The target is a bacterial DUF2268 domain-containing protein, or possibly one domain of it, and the binder is a helical minibinder of 87 residues.

Target sequence: MFKPYKSLPPLVLPEELENRREEFLRYLHSARENIRNFASGYCWDNLAEEEFFDQVMIFDDKKKYNTALLKLVEADCNLELPDTYCAALEKRILMAVTPEYYARVYPEGIEERSYEKLFTHEIAHRLHIRILNGDEEAMGPIWFFEGFAIFAADQFSQSKLILSKDEMTDLMRDPQRGSYVKYNYIFRYFVSKIPLPDLVFKAKQDNFSEDLIWLLEN

Starting binder sequence: MSPGREAVLRLKRRALETPEGRAKQRAFQRELLARARGKMPNAADYAELVAAARALYREILGDDSPSDEDYLDYVRFLVRFARRHMP

The predicted pose of the binder on its target:
Amino acid sequence: MFKPYKSLPPLVLPEELENRREEFLRYLHSARENIRNFASGYCWDNLAEEEFFDQVMIFDDKKKYNTALLKLVEADCNLELPDTYCAALEKRILMAVTPEYYARVYPEGIEERSYEKLFTHEIAHRLHIRILNGDEEAMGPIWFFEGFAIFAADQFSQSKLILSKDEMTDLMRDPQRGSYVKYNYIFRYFVSKIPLPDLVFKAKQDNFSEDLIWLLEN
Amino acid sequence: MSPGREAVLRLKRRALETPEGRAKQRAFQRELLARARGKMPNAADYAELVAAARALYREILGDDSPSDEDYLDYVRFLVRFARRHMP
């Protein structure tokens, strides 16, 4: 029979946030349930049974977060990371800034349950890789793999944004990372027309975005 | 830690000690990100990025000691990192 979660991986908090430990554990538990529910909707529930992380670390300072992330992944410690990038899951460590910092630097992303959705988003990237049998390079263009995580996390669920076909085309061709609420629109548009597993397994193809753009116009 | 890419990272840290090294590193990473956006680099793209990274550190430091496998590990890591964490 189904076993409930009995424990979460270790949660490392700044001293001043220790009195909020149970709040952060609730966010983490909800994010894990969100991923399991999403996965089961596509018959990927077996891929969500194995834990996605061994540790969680919360940072009250974005500079400390950046330093820890760059050190963890053995990147250049002098790289400048965007202020709005507030969470990551690398080498089985889930790292995030505080909910208050996230709300301050990315107000357009704030919605009901936005902080737990931030965790769900990062876990969704790892589910995506598991669906691809560990082939991270098969995840597709940035608009697609970010769109997958946004969709799985149910981010921007109350958005009334509508994009024209030209606007969608421009974003799908743009080499620079764009607006996540717009990626949400594009991703949901195509999922409404093509089964999500089909999109996921085709995303590695060189012409993937152009084939979808052709479908917009024909 | 990957021993392959660590050899290249040591050269990178030395190159970053000078303004010329910082400027060339930044230009290389900009080109790498441009190739990584949209679709994954193919084998020819990776070969060109490996050659560019090797040339960068050979030019700045006179050091050609890391292998092609070391540079490929370094370049693949940078591509994955850039696609996930860079604008």

The site is largely acidic. On one side, the target's helical L69, L70 and V73 lead into a loop running from E74 to P82, which mixes carboxylates with leucines. Nearby are the strand residues A88 and E90, the helical E136, E137 and F145, and a loop bearing R177. The starting binder meets this surface mostly through its fourth helix and tail, with further contacts from the other three helices.

All structures and outcomes here are computed, with each predicted complex judged at its interface, and nothing is measured. Each mutant is compared with the parent, the best design up to that point.

With M86F, the binder is predicted to grip the target worse. In the parent, M86 lies in the binder's tail and hydrogen-bonds through its backbone to the target's R177. The mutant cannot be placed on the target with confidence, so its contacts offer no explanation. A rigid ring may be harder to accommodate than a flexible methionine in this parent, which stays as it is.

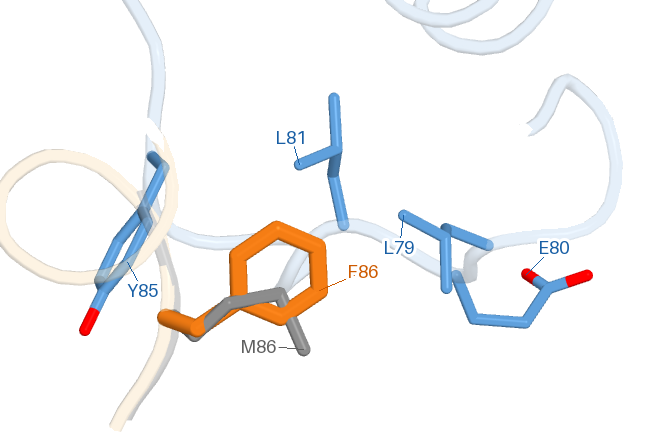
M86F is shown with the old side chain in gray, the new one in orange, and the target's L79, E80, L81 and Y85 in blue. In every panel, a dashed line is a polar contact in that particular model; the description keeps to bonds found in a majority of the models.

Predicted binding, given R26S, stays about level. R26, on the binder's second helix, has no consistent partner, and the serine only grazes the target's D76. Elsewhere the binder's G38 gains a backbone hydrogen bond to the target's P175, while the binder's K12 loses touch with D76. These small shifts may offset each other, and the change is not kept.

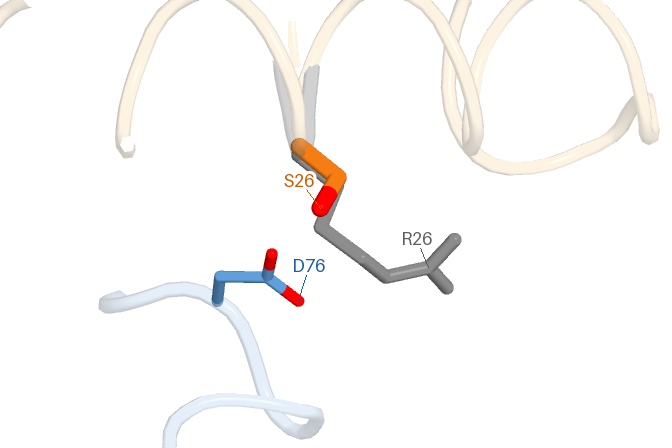
R26S is shown near the target's D76, with the old binder laid onto the new pose.

Here K12Q+A43P raises predicted binding. On the binder's first helix, K12 rests against the target's D76, whereas Q12 hydrogen-bonds to the backbone of the target's E74. The binder's R5 also gains a hydrogen bond to the backbone of the target's V73, although contacts with the target's Q176 and L79 fall away. Position 43, on the third helix, stays off the target as either alanine or proline. A glutamine amide suits an exposed loop backbone, but the proline could help by shaping the binder, and neither change is tested alone. Both pass into the new parent.

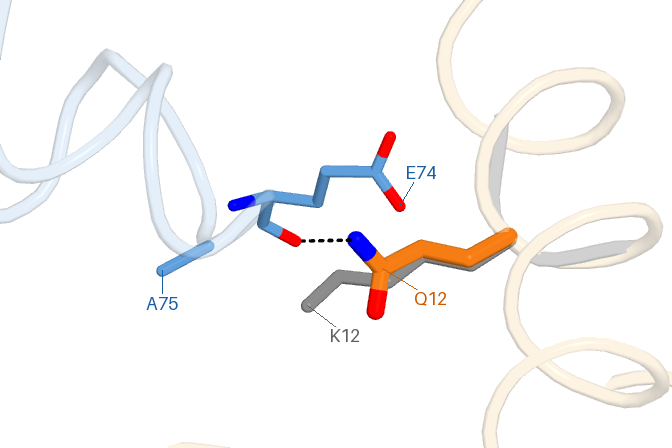
K12Q is shown by the target's E74 and A75, with the old binder laid onto the new pose.

Swapping in R13M+F81L leaves a weaker predicted binder. In the current parent, R13 on the first helix forms a salt bridge with the target's E74, and methionine finds nothing to replace it. F81, on the binder's fourth helix, covers the target's L69, L70, V73 and L81, while the smaller leucine reaches only V73. The new hydrogen bond from the binder's R5 goes too. Losing a charge pair or uncovering a hydrophobic patch could each account for the drop, and both changes are discarded.

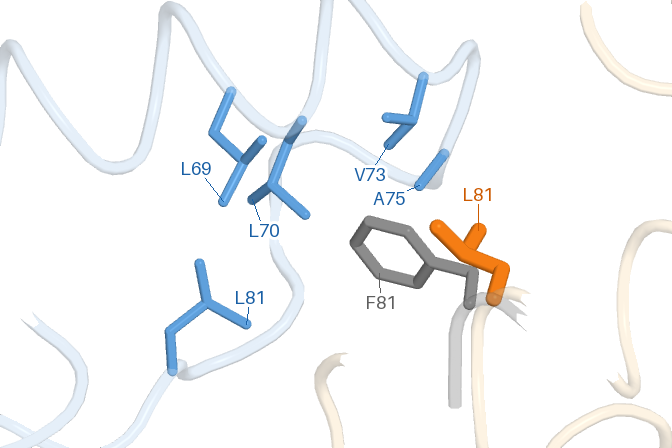
The binder's F81L is shown with the target's L69, L70, V73, A75 and L81.

What Y46F+H85E does to predicted binding is weaken it greatly. Y46, on the binder's third helix, hydrogen-bonds to the target's E137, and H85, on the fourth, lies against the target's A88 and E90 and hydrogen-bonds to E90. No reliable arrangement emerges for the mutant. Phenylalanine lacks the tyrosine hydroxyl, and glutamate would bring a negative charge toward E90, so either change could be responsible. The parent stands.

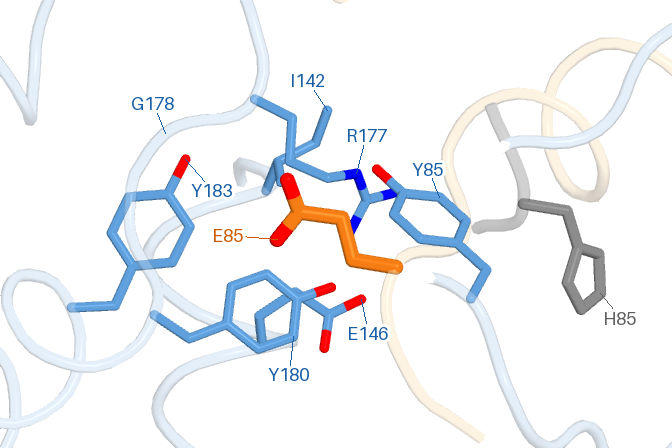
H85E is shown with the mutant laid onto the parent's pose, among target residues including Y85, I142, E146 and R177.

With R84E, the modelled grip on the target is worse. R84, on the binder's fourth helix, forms salt bridges with the target's E90 and E136, despite lying near the target's positive R126. Glutamate does pair with R126, touches the target's H125 and keeps the backbone hydrogen bond to R177, but it sits close to the target's negative E90 and E122. The binder's R80 also loses its salt bridge to the target's E137. The surrounding acids appear to matter more than the nearby arginine, and R84 is retained.

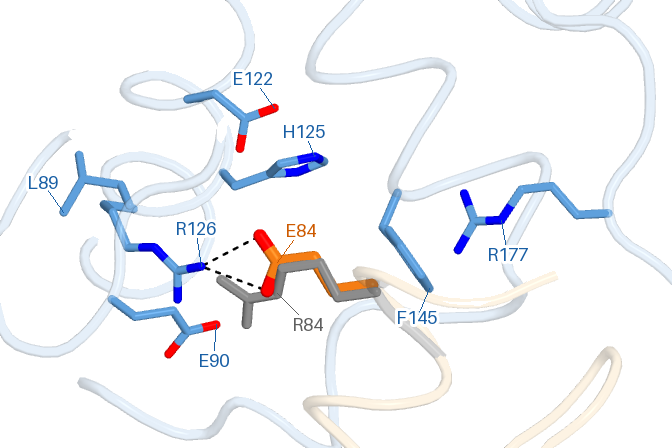
R84E is shown among target residues including E90, E122, H125, R126 and R177.

Computed binding, given H85A, drops. Alanine gives up the histidine's hydrogen bond to the target's E90 and its fit against A88 and E90, touching the target's Y85 instead. This single change shows that the binder's H85 contributes in its own right, probably because a methyl group can neither fill the space nor satisfy the carboxylate. The histidine stays.

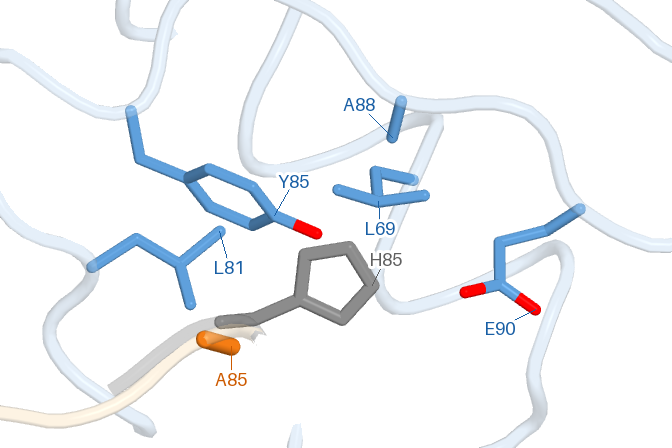
The binder's H85A is shown with the target's L69, L81, Y85, A88 and E90.

Here H85L lowers predicted binding sharply, and the complex can no longer be modelled with confidence. Leucine restores much of the bulk that alanine lacks, yet fares worse, so size alone does not seem to be the requirement. A branched, nonpolar side chain may crowd the target's E90 without offering a hydrogen bond, where histidine supplies a flat, polar ring. That reading also fits the glutamate mutant, and the parent is unchanged.

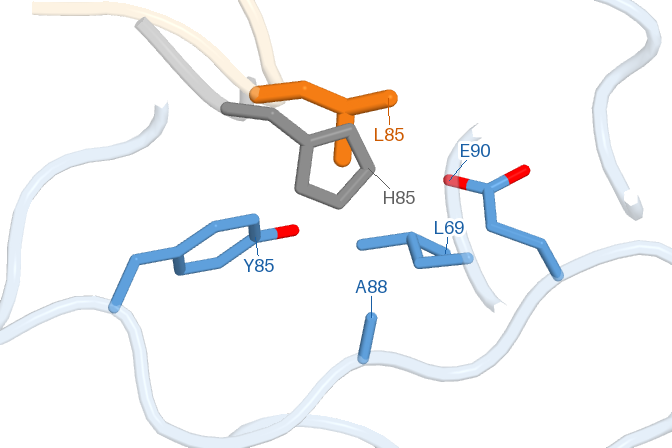
The binder's H85L is shown with the target's L69, Y85, A88 and E90.

Swapping in P87N is expected to leave a weaker binder. P87, the binder's last residue, sits against the target's P82. Asparagine trades this for backbone hydrogen bonds to the target's Y85 and R177 and a contact with I142, and the binder's second helix picks up contacts with the target's L79 and Q176. These gains do not explain the decline. Proline may be useful for stiffening the tail as well as for its ring contact, and it is retained.

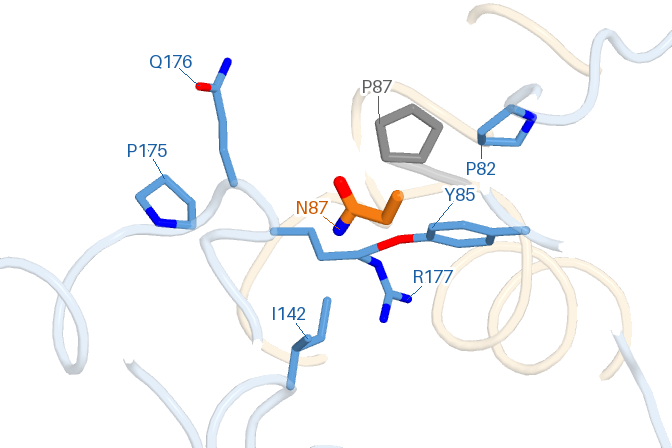
P87N is shown with target residues including P82, Y85, I142 and R177.

What P87R does to modelled binding is weaken it. Arginine only brushes the target's P82 and Y85 and finds no salt bridge, while the binder's H85 slips off the target's A88. Both replacements for proline are more flexible and lose its close fit against P82, which suggests that a compact, rigid residue suits this end of the chain. The change is dropped.

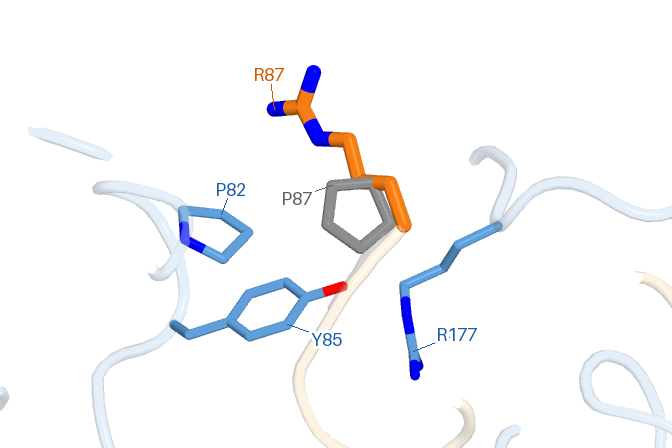
P87R is shown with the target's P82, Y85 and R177.

With R26S, now made in the parent carrying K12Q+A43P, the binder is predicted to grip the target better. Arginine here only skims the target's N78, whereas serine hydrogen-bonds to the target's D76. Further along the binder's second helix, Q29 gains a hydrogen bond to the D76 backbone and L33 meets the target's L79. The short side chain plausibly lets this helix settle against the loop. The same change was neutral earlier, so its value seems to depend on the surrounding sequence. This mutant becomes the parent.

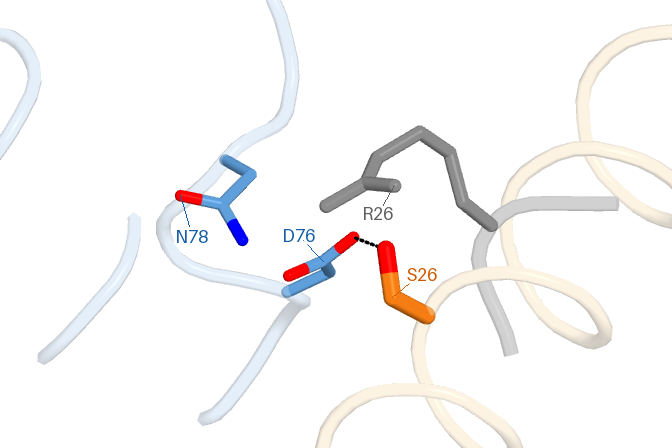
R26S is shown with the target's D76 and N78.

Predicted binding, given R13G, falls steeply. Glycine removes the salt bridge to the target's E74, and the loss spreads: the binder's R5, Q29 and L33 let go of the target's V73 backbone, D76 backbone and L79, respectively. R13 therefore appears to help hold the first two helices against this stretch. Glycine also tends to destabilize helices, so the missing charge may be only part of the cost. R13 is kept.

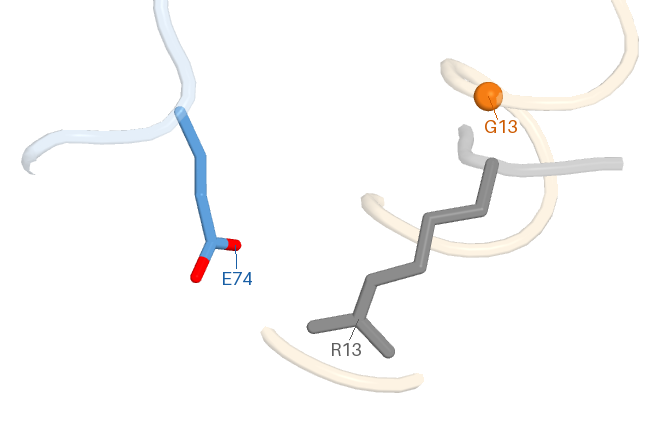
R13G is shown with the target's E74.

Here L78F raises computed binding. L78, on the binder's fourth helix, makes no lasting contact, but phenylalanine extends to the target's E74 and A75. The added nonpolar surface against the loop apparently outweighs the loss of a salt bridge from the binder's R80 to the target's E137, and of the backbone hydrogen bond from the binder's M86 to the target's R177. F78 is carried forward.

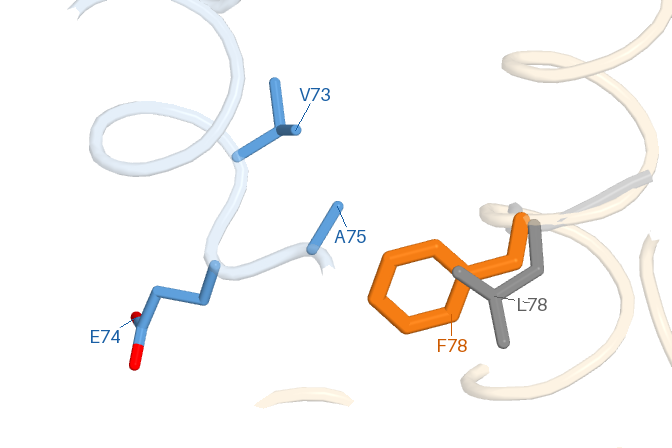
L78F is shown with the target's V73, E74 and A75.

Swapping in F78Y+R83Q leaves a binder predicted to be weaker. Tyrosine keeps the ring contacts and adds hydrogen bonds to the backbone of the target's V73 and E74. On the same binder helix, glutamine keeps the backbone hydrogen bond to the target's R177 but loses the arginine's bond to the G140 backbone and its contact with F145. The binder's M40 and R80 also lose contact with the target's E137, and its R84 with R177, although its R30 gains a salt bridge to the target's D76. The losses point toward R83Q, but the tyrosine could also be shifting the helix. Neither is kept.

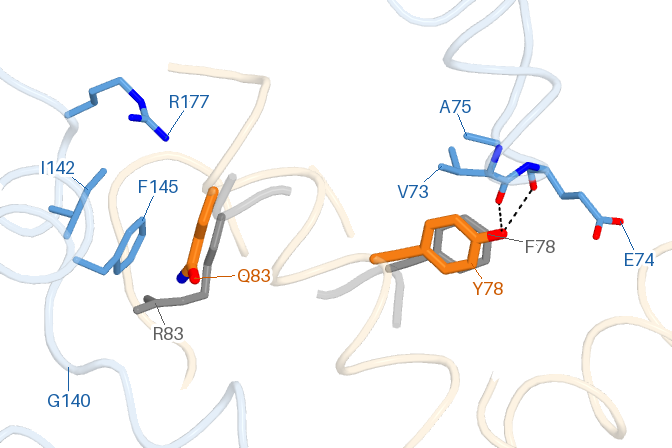
F78Y+R83Q is shown with the target's V73, E74, A75, G140, I142, F145 and R177.

What M86F does to predicted binding in the current parent is strengthen it. Methionine here makes only glancing contacts, while phenylalanine lies along the target's L79, E80 and L81 and restores the backbone hydrogen bond to R177. The binder's F78 moves from the target's E74 and A75 to L79, which the binder's L33 vacates, and the binder's F81 and H85 gain contacts with the target's E90 and L69, respectively. This change hurt the starting design, so the intervening changes presumably create a setting that suits the ring. F78, which now shares L79 with it, is a plausible but unproven reason. F86 joins the parent.

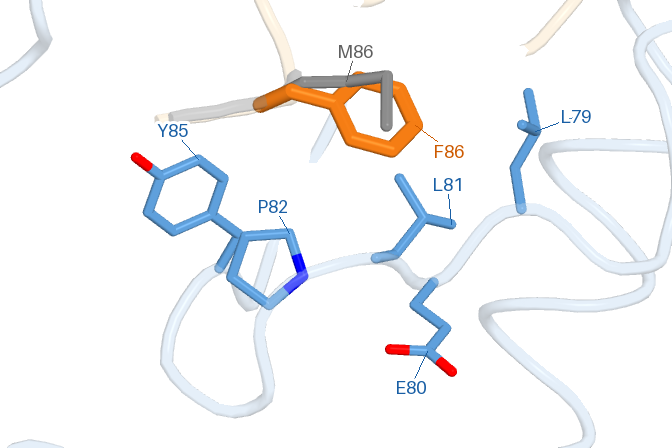
M86F is shown with the target's L79, E80, L81, P82 and Y85.

With R13L+S26W, the predicted grip is far worse, and the binder has no dependable placement. Leucine cannot form the salt bridge from the binder's R13 to the target's E74, and tryptophan puts a bulky ring where the binder's S26 hydrogen-bonds to the target's D76. Both changes remove a polar link to the same loop, and their effects cannot be separated. Neither is adopted.

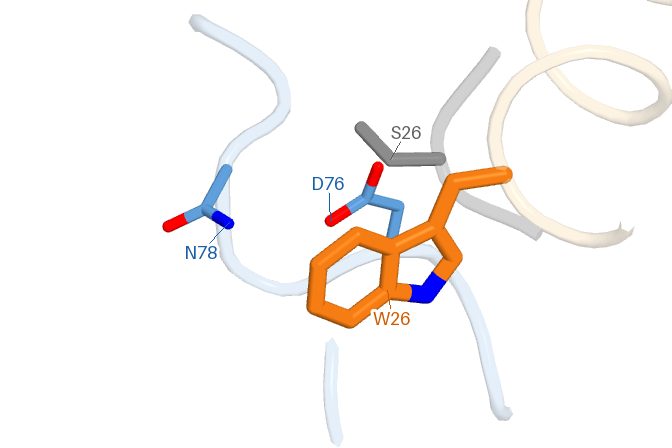
S26W is shown with the target's D76 and N78.

The best design overall carries K12Q+R26S+A43P+L78F+M86F. It is predicted to bind far better than the starting design, with a confidently modelled interface.

Final binder sequence: MSPGREAVLRLQRRALETPEGRAKQSAFQRELLARARGKMPNPADYAELVAAARALYREILGDDSPSDEDYLDYVRFFVRFARRHFP

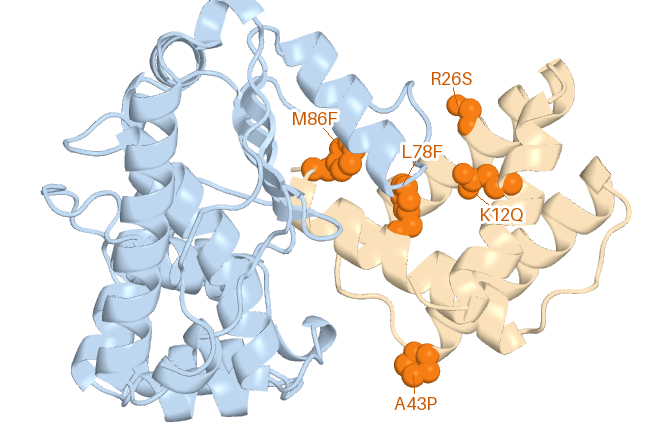
The final complex is shown with the target in pale blue, the binder in pale orange, and the side chains that differ from the start as orange spheres.

For this target, the predictions favor a binder that sets aromatic rings against the exposed hydrophobic residues and surrounds them with well-placed polar groups. The binder's F77 and F81 cover the target's L69, L70 and V73 patch, and its F78 and F86 cover the stretch from L79 to L81, though F86 helps only in the later background. The target's E74 to D76 segment favors arginine at binder position 13 and a small hydrogen-bonding residue at 26, again depending on context. Glutamine at 12 bonds to that segment's backbone, but its benefit is seen only together with P43.

On the other acids, the predictions favor arginine at binder position 84 for the target's E90 and E136, and histidine at 85 for E90, with proline at 87 against the target's P82. The binder's Y46, R76, R80 and R83 complete the modelled interface around the target's E136, E137, I142 and R177, although none is tested alone. The things to avoid are negative charge near the target's E90, nonpolar replacements for the binder's H85, loss of its R13, a flexible final residue and, on the evidence of paired changes only, a smaller side chain at 81 or a bulky one at 26.